Designing a Minibinder for the Flagellar Chaperone FliS

A lone tryptophan sits near the end of our target, the flagellar export chaperone FliS from Bacillota. What should a binder offer that broad ring and the helices around it? Every structure and binding effect we discuss is computed, and none is measured.

Here is the target: MYATQKAYSQAGNAYKTNEIMTASAKKLVIMLYEGAVKFLKLAKLSMADGNIEKTHQSIVKAQNILTELMSTLNFEEGGDIAKNLMALYEYMYQKTIRANVEKNPEHLDEVITFLEDLRDTWNQL

Here is the starting minibinder, 67 residues long: VSERYDFSEEDERRVARFFPGMTVNEMLDELERHLADREGFSRQLRSVSPERWRRAWRRFAGEDDDQ

Predicted starting complex, target first:
Amino acid sequence: MYATQKAYSQAGNAYKTNEIMTASAKKLVIMLYEGAVKFLKLAKLSMADGNIEKTHQSIVKAQNILTELMSTLNFEEGGDIAKNLMALYEYMYQKTIRANVEKNPEHLDEVITFLEDLRDTWNQL
Amino acid sequence: VSERYDFSEEDERRVARFFPGMTVNEMLDELERHLADREGFSRQLRSVSPERWRRAWRRFAGEDDDQ
């Protein structure tokens, strides 16, 4: 049973991975923003439950997404826009650190708002 | 240990609107798998043109008014 379930999961993951590899770059950007929003929402729920470990884990997952967004900025051809995005991503990253240290969900609310606006902007393009 | 997260119906509907047939947990699993394979994912992400990023920033920041 376990081996059968594992085989199905591996085949399903490979198929979905190929789908993502052929998806438009716009959808990949939206996926990054959506993923960060979802992990930050989980962090807020975990804060409300007093679950320090899940709060930390969820925030780190969102931070990994922010790091990926930062690492792909094109400063050579992006110019001032790449610098503006880096500053925004760094600001958001710092707010997630403060939220985790202070266990204050209001810092996450601000970050979620920025990410949702970015996601919605890309959906309109 | 993979633990499934519970998301609201609104969150599930929003993800399904962008990615038909995909639950929030499936989208997060796919994203995390791609983040673990940075070179391939970063290459696809970098294919987004600087012009598309400029338009996104201007709309996000409200700079469409040329302030």

Each step edits the best design so far, which we call the reference, and is judged against it.

We begin with R59E in the binder's fourth helix. The starting design has no reliable placement on FliS, so we cannot say what the arginine touches. Which direction does predicted binding move? Nowhere; it stays about flat. The variant cannot be placed with confidence either, and the start remains our reference.

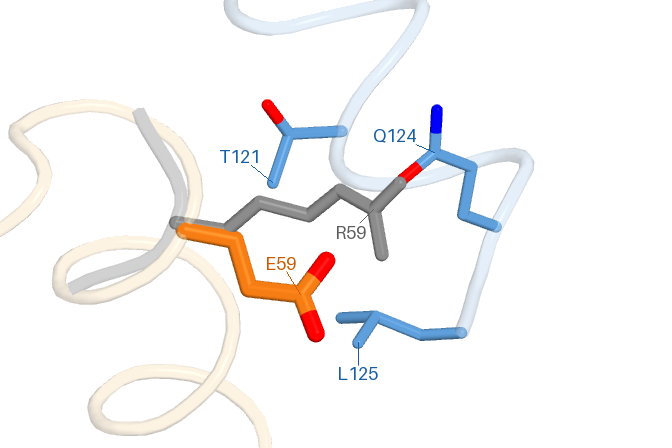
R59E is shown near target T121, Q124 and L125, with the old side chain gray, the new one orange and target residues blue. Throughout, dashed lines are the polar contacts of just the one model drawn; only those that persist from model to model count as bonds in the text.

R38P replaces an arginine early in the third helix, its contacts likewise unknown. How, does this change binding? It greatly boosts predicted binding. The binder now takes a definite position, although the proline makes no lasting contact with the target. Its rigid backbone may help set the start of the helix. We carry R38P forward.

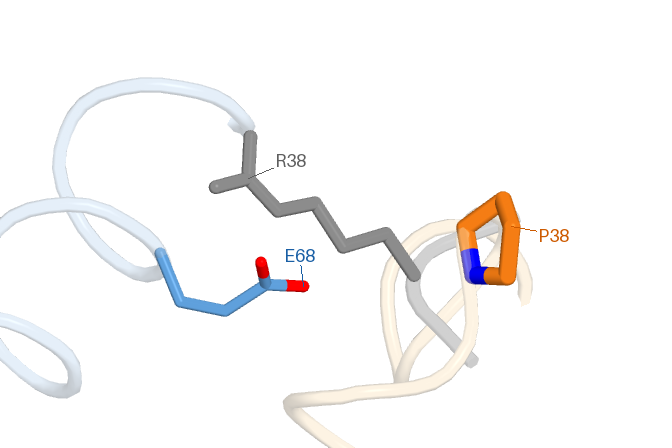
R38P is shown with target E68.

Take D11W+R52F. In the first helix, D11 forms salt bridges with target K38 and K41; in the fourth, R52 rests against target W122. Does predicted binding rise? No, it falls sharply. The binder again lacks a reliable placement. Losing the salt bridges is a plausible cause, but we cannot separate the two edits, and we keep neither.

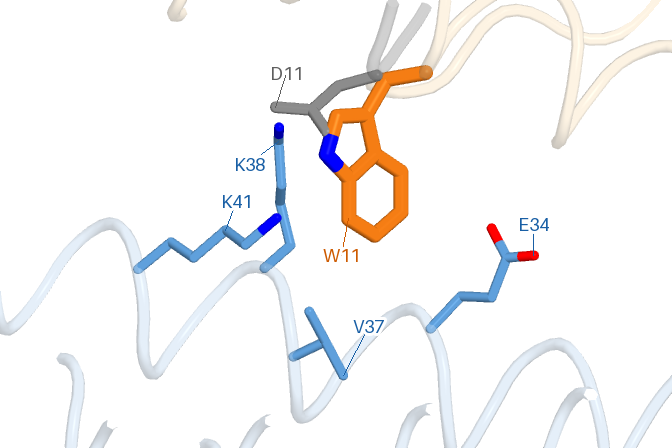
D11W is shown with target E34, V37, K38 and K41.

R52D+W53M changes two neighbours that both touch target W122, with W53 also reaching target V29 and L85. Does this weaken the interaction? Yes, the modelled interaction weakens. D52 lies against target W122 and L125, while M53 meets target A82 and L85. Methionine may span this hydrophobic patch less well than tryptophan, though the pairing leaves the blame uncertain. The reference stands.

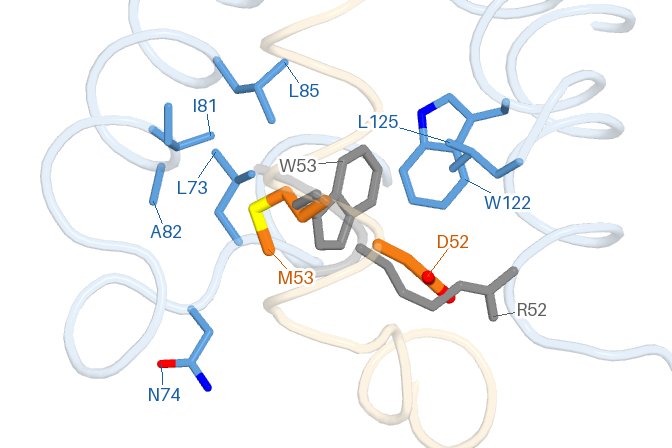
R52D+W53M is shown with target residues including A82, L85, W122 and L125.

In the third helix, S42 hydrogen-bonds to target E68. Might the S42R variant be expected to bind more poorly? No; it is expected to bind better. The arginine forms a salt bridge with target E68, hydrogen-bonds to S71 and leans on T72. Its reach and positive charge seem to suit this acidic, polar patch, and S42R joins the reference.

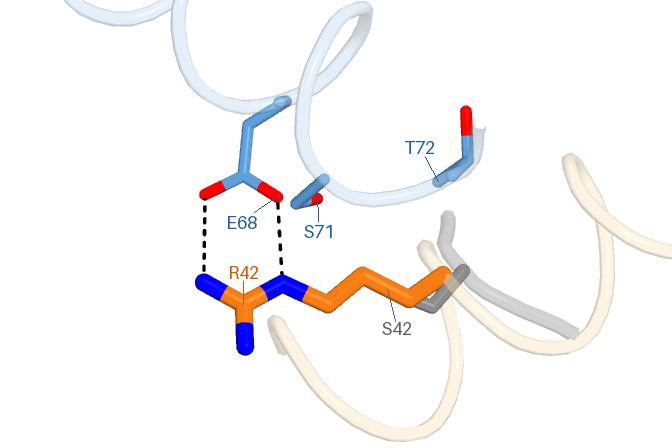
S42R is shown with target E68, S71 and T72.

The binder's loop residue F19 nestles against target K27, I30 and M31. How does F19I change predicted affinity? It lowers it. Isoleucine touches target E19 and I20 instead, and the binder's F18 loses target R119 and N123. The shorter, branched side chain apparently lets this region shift, so we keep phenylalanine.

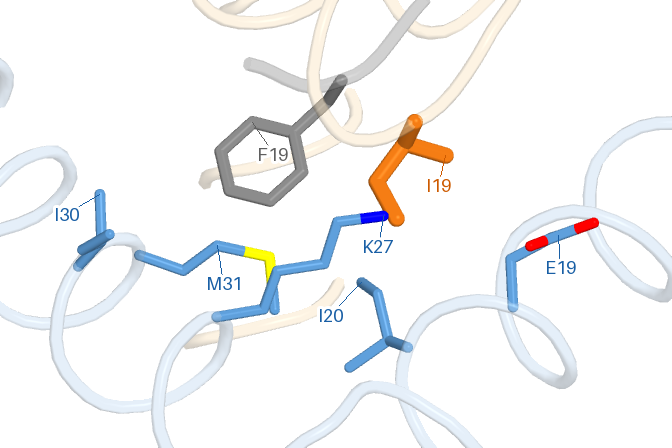
F19I is shown with target E19, I20, K27, I30 and M31.

Now consider R46L+V48T. R46, in the third helix, hydrogen-bonds to the backbone of target S71 and touches T72; V48, in the following loop, contacts target A25 and W122. Which way does predicted binding move? Steeply downward. L46 retains only target T72, and T48 only target W122. The lost hydrogen bond, a polar group in a greasy spot, or both could be responsible. We drop the pair.

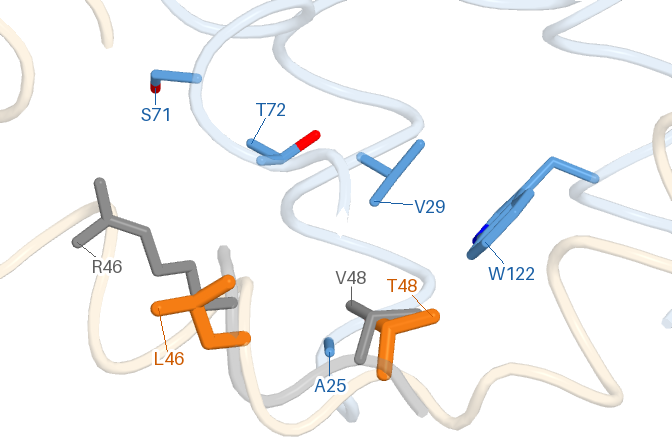
R46L+V48T is shown with target A25, V29, S71, T72 and W122.

V15, in the first helix, sits against target E34. What does V15L do to binding? It leaves predicted binding much as it is. Leucine keeps the same partner, suggesting room for a slightly larger side chain. Some contacts elsewhere disappear, including binder D11's salt bridge to target K38, without an evident cost. The reference keeps valine.

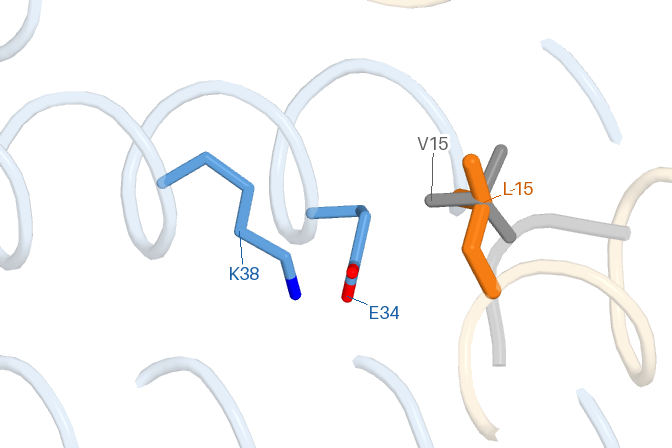
V15L is shown with target E34 and K38.

F19Y adds a hydroxyl to the loop ring that contacts target K27, I30 and M31. Does computed binding rise? No, it falls. Tyrosine hydrogen-bonds to the backbone of target K27 and M31 but loses I30. Isoleucine loses that contact too, which suggests that a plain ring fits best here, even when hydrogen bonds are on offer. F19 stays.

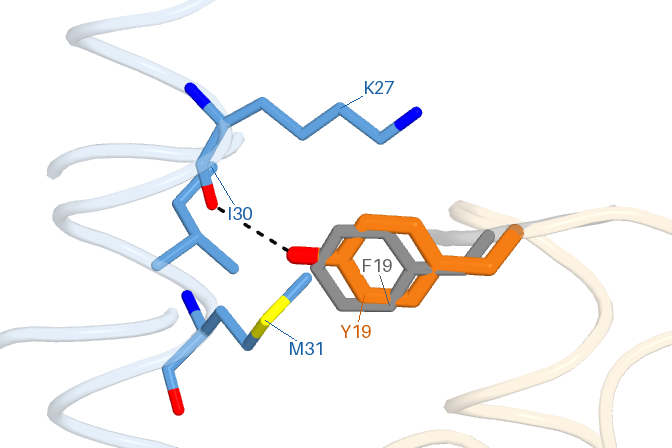
F19Y is shown with target K27, I30 and M31.

In the second helix, L31 fits against target M31, L32 and I65. Does L31Y weaken the interaction? Yes, the predicted loss is large. Tyrosine keeps those partners and adds target F39, but binder E30, E32 and H34 each lose a contact. The bulky ring probably disturbs the seating of its own helix, and we retain leucine.

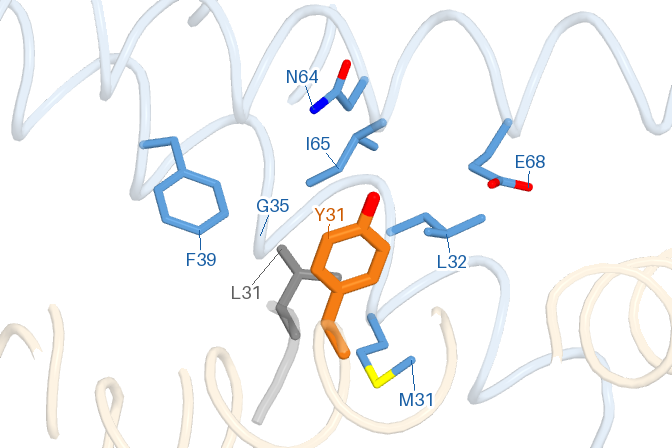
L31Y is shown with target residues including M31, L32, F39 and I65.

Next comes F41L+R52D. F41, in the third helix, touches target L28, L32 and E68, while R52 rests on target W122. Should we expect poorer binding? No; better binding is predicted. L41 keeps target L28 and E68, and D52 keeps target W122 while adding a salt bridge to K26. That charge pairing may help, but neither edit is tested alone. Both enter the reference.

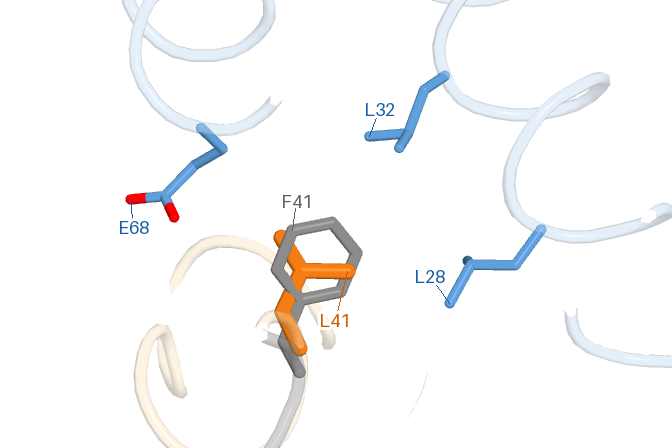
F41L is shown with target L28, L32 and E68.

M27, in the second helix, lies across target M31, E34 and G35. How does M27Q change affinity? It is predicted to lower it greatly. Glutamine touches target M31 and hydrogen-bonds to its backbone, but gives up E34 and G35. The shallow surface over a glycine probably favors methionine's nonpolar chain over an amide. We keep methionine.

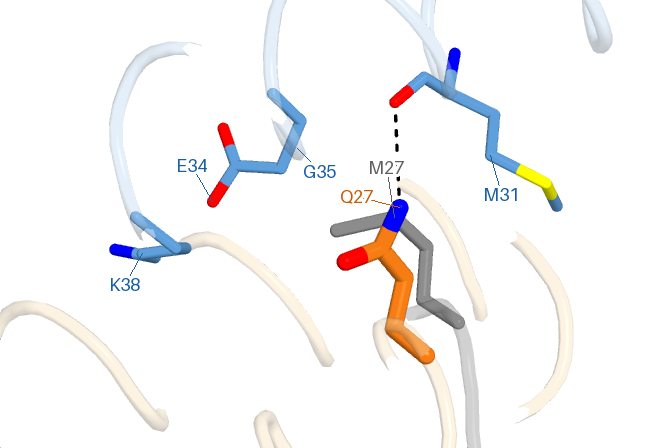
M27Q is shown with target M31, E34, G35 and K38.

D11W+L45Q replaces the aspartate paired with target K38 and K41, along with a third-helix leucine touching target L28, L32 and T72. Where does predicted binding go? Far downward. W11 touches target K38 but makes no salt bridges. Q45 keeps target T72 and hydrogen-bonds to the backbone of A25, yet loses both leucines. Either loss could explain the drop, and the reference is unchanged.

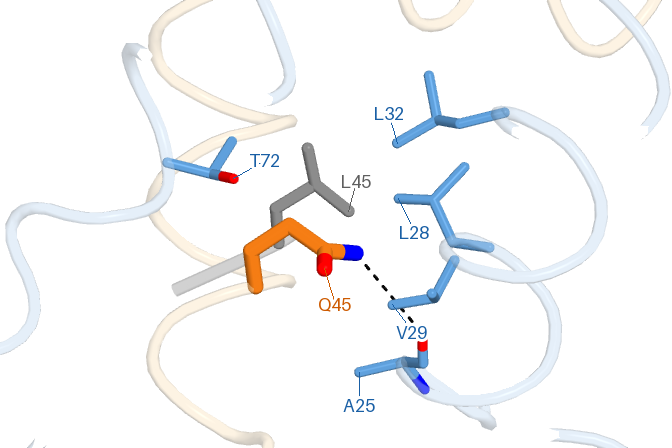
L45Q is shown with target A25, L28, V29, L32 and T72.

F18 ends the first helix, touching target I30, R119 and N123 and making a backbone hydrogen bond to K27. Its neighbour F19 covers target K27, I30 and M31. What does F18T+F19E do to binding? It severely erodes predicted binding. T18 only grazes target R119, and E19 brings negative charge near target E34. Lost aromatic packing and repulsion may both contribute. We keep both rings.

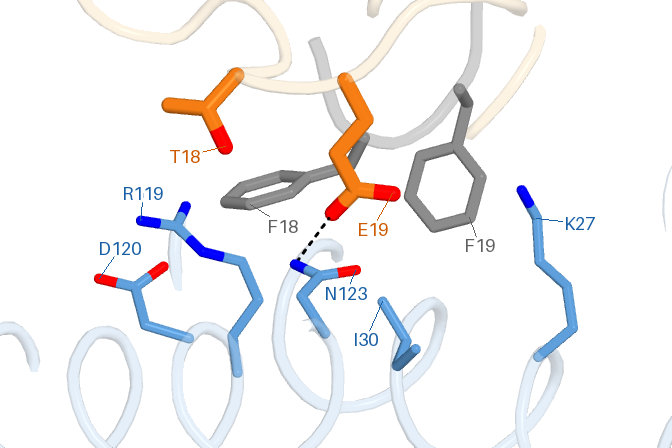
F18T+F19E is shown with target K27, I30, R119, D120 and N123, the old binder laid onto the new pose.

M27L+E32W alters the second helix, where M27 covers target M31, E34 and G35, and E32 touches target F39 and forms a salt bridge with K61. Does modelled binding rise? No, it falls a long way. L27 loses target G35, and W32 merely rests against target K61. A poorer fit at position 27 or the bulk of tryptophan might be responsible. Neither edit is retained.

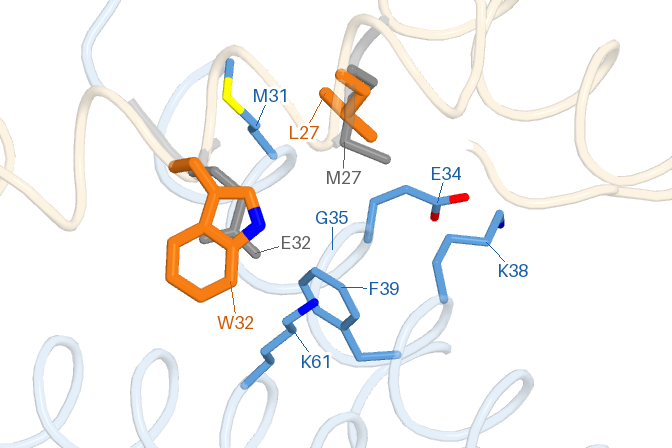
M27L+E32W is shown with target M31, E34, G35, K38, F39 and K61.

Consider V48L+A56G. V48 touches target A25 and W122, and A56, in the fourth helix, meets the same tryptophan. Does the pair weaken the interaction? Yes, it is predicted to. L48 keeps both partners and adds target K26, whereas G56 loses target W122 and only brushes T121 and L125. Glycine removes a methyl group and tends to loosen helices, making it the likelier culprit, though that is unproven. The reference holds.

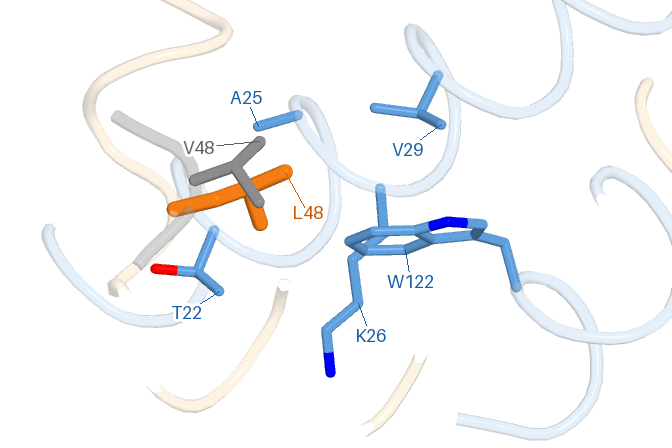
V48L is shown with target T22, A25, K26, V29 and W122.

R14E+V48L combines that loop edit, beside target A25 and W122, with a charge reversal in the first helix, where R14 sits near the similarly positive target R119. How does predicted affinity change? It rises. E14 forms salt bridges with target K38 and K41, despite lying near the acidic E34 and E116, while L48 keeps valine's partners. The new bridges are a plausible explanation, though we cannot divide the credit. We carry both edits forward.

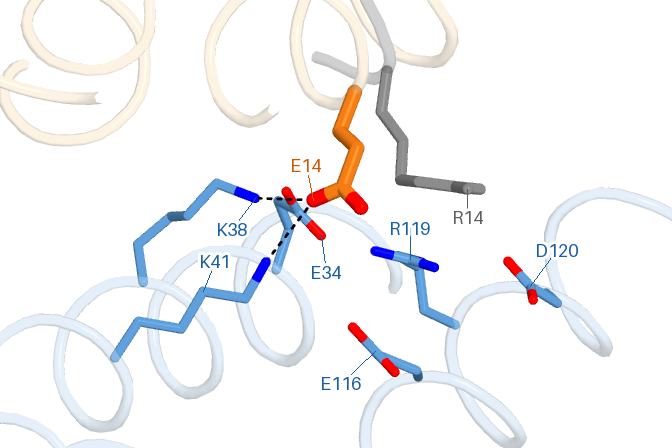
R14E is shown with target E34, K38, K41, E116, R119 and D120.

H34, in the second helix, leans on target L28. Might H34I bind more poorly? No; similar binding is expected. Isoleucine touches the same leucine, so this contact seems not to need histidine's polar ring. The reference keeps H34.

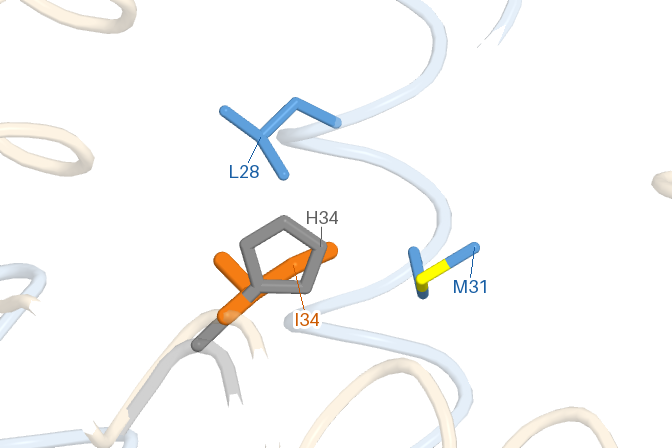
H34I is shown with target L28 and M31.

In the same helix, binder L28 touches target F39, and binder E32 pairs with target K61. Which direction does predicted binding move with L28I+E32F? It stays roughly level. I28 keeps target F39, while F32 lies against target F39 and K61. Added packing may offset the lost salt bridge. The reference stays as it is.

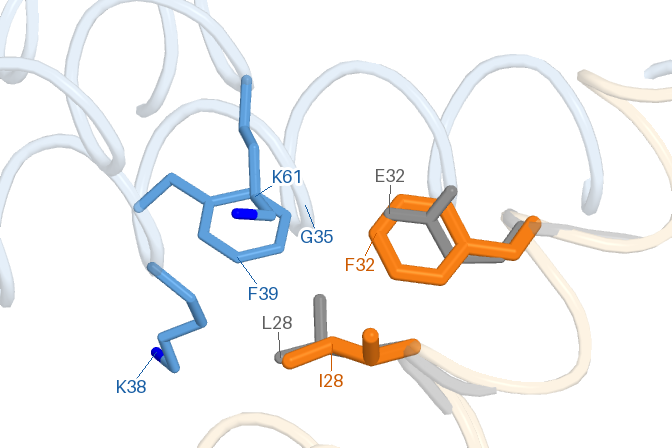
L28I+E32F is shown with target G35, K38, F39 and K61.

The best design overall therefore carries R14E+R38P+F41L+S42R+V48L+R52D. It has a confidently modelled interface and is predicted to bind far better than the start.

Its sequence is: VSERYDFSEEDEREVARFFPGMTVNEMLDELERHLADPEGLRRQLRSLSPEDWRRAWRRFAGEDDDQ

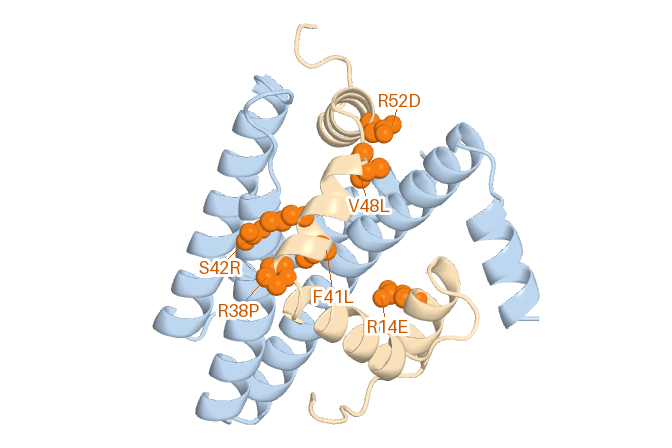
The final complex is shown with the target pale blue, the binder pale orange and the side chains that differ from the start as orange spheres.

So what does FliS want from a binder? The predictions favor a long, closely fitted hydrophobic face. Binder F18 and F19 set aromatic rings against target I30, while binder M27 and L31 cover the stretch around target M31. Binder L41 and L45 meet target L28, and binder L48, W53 and A56 gather around target W122. Binder W57 and F60 extend this face toward target L85 and L88, although no step tests them.

Around that face, the predictions favor complementary charges: acids at binder positions 11 and 14 for target K38 and K41, and arginine at 42 for target E68. They also favor proline at binder position 38, presumably for its effect on shape. Binder positions 15, 28, 32 and 34 tolerate some nonpolar substitutions without a clear gain.

And what do the predictions tell us to avoid? Replacing binder F19 with isoleucine or tyrosine, crowding position 31 with tyrosine, and making position 27 polar are each costly alone. Paired edits also cast suspicion on polar side chains at binder positions 18, 45 and 48, tryptophan at 11, and smaller residues at 53 and 56. On the hydrophobic surface of this target, a new hydrogen bond is predicted to be a poor trade for lost packing.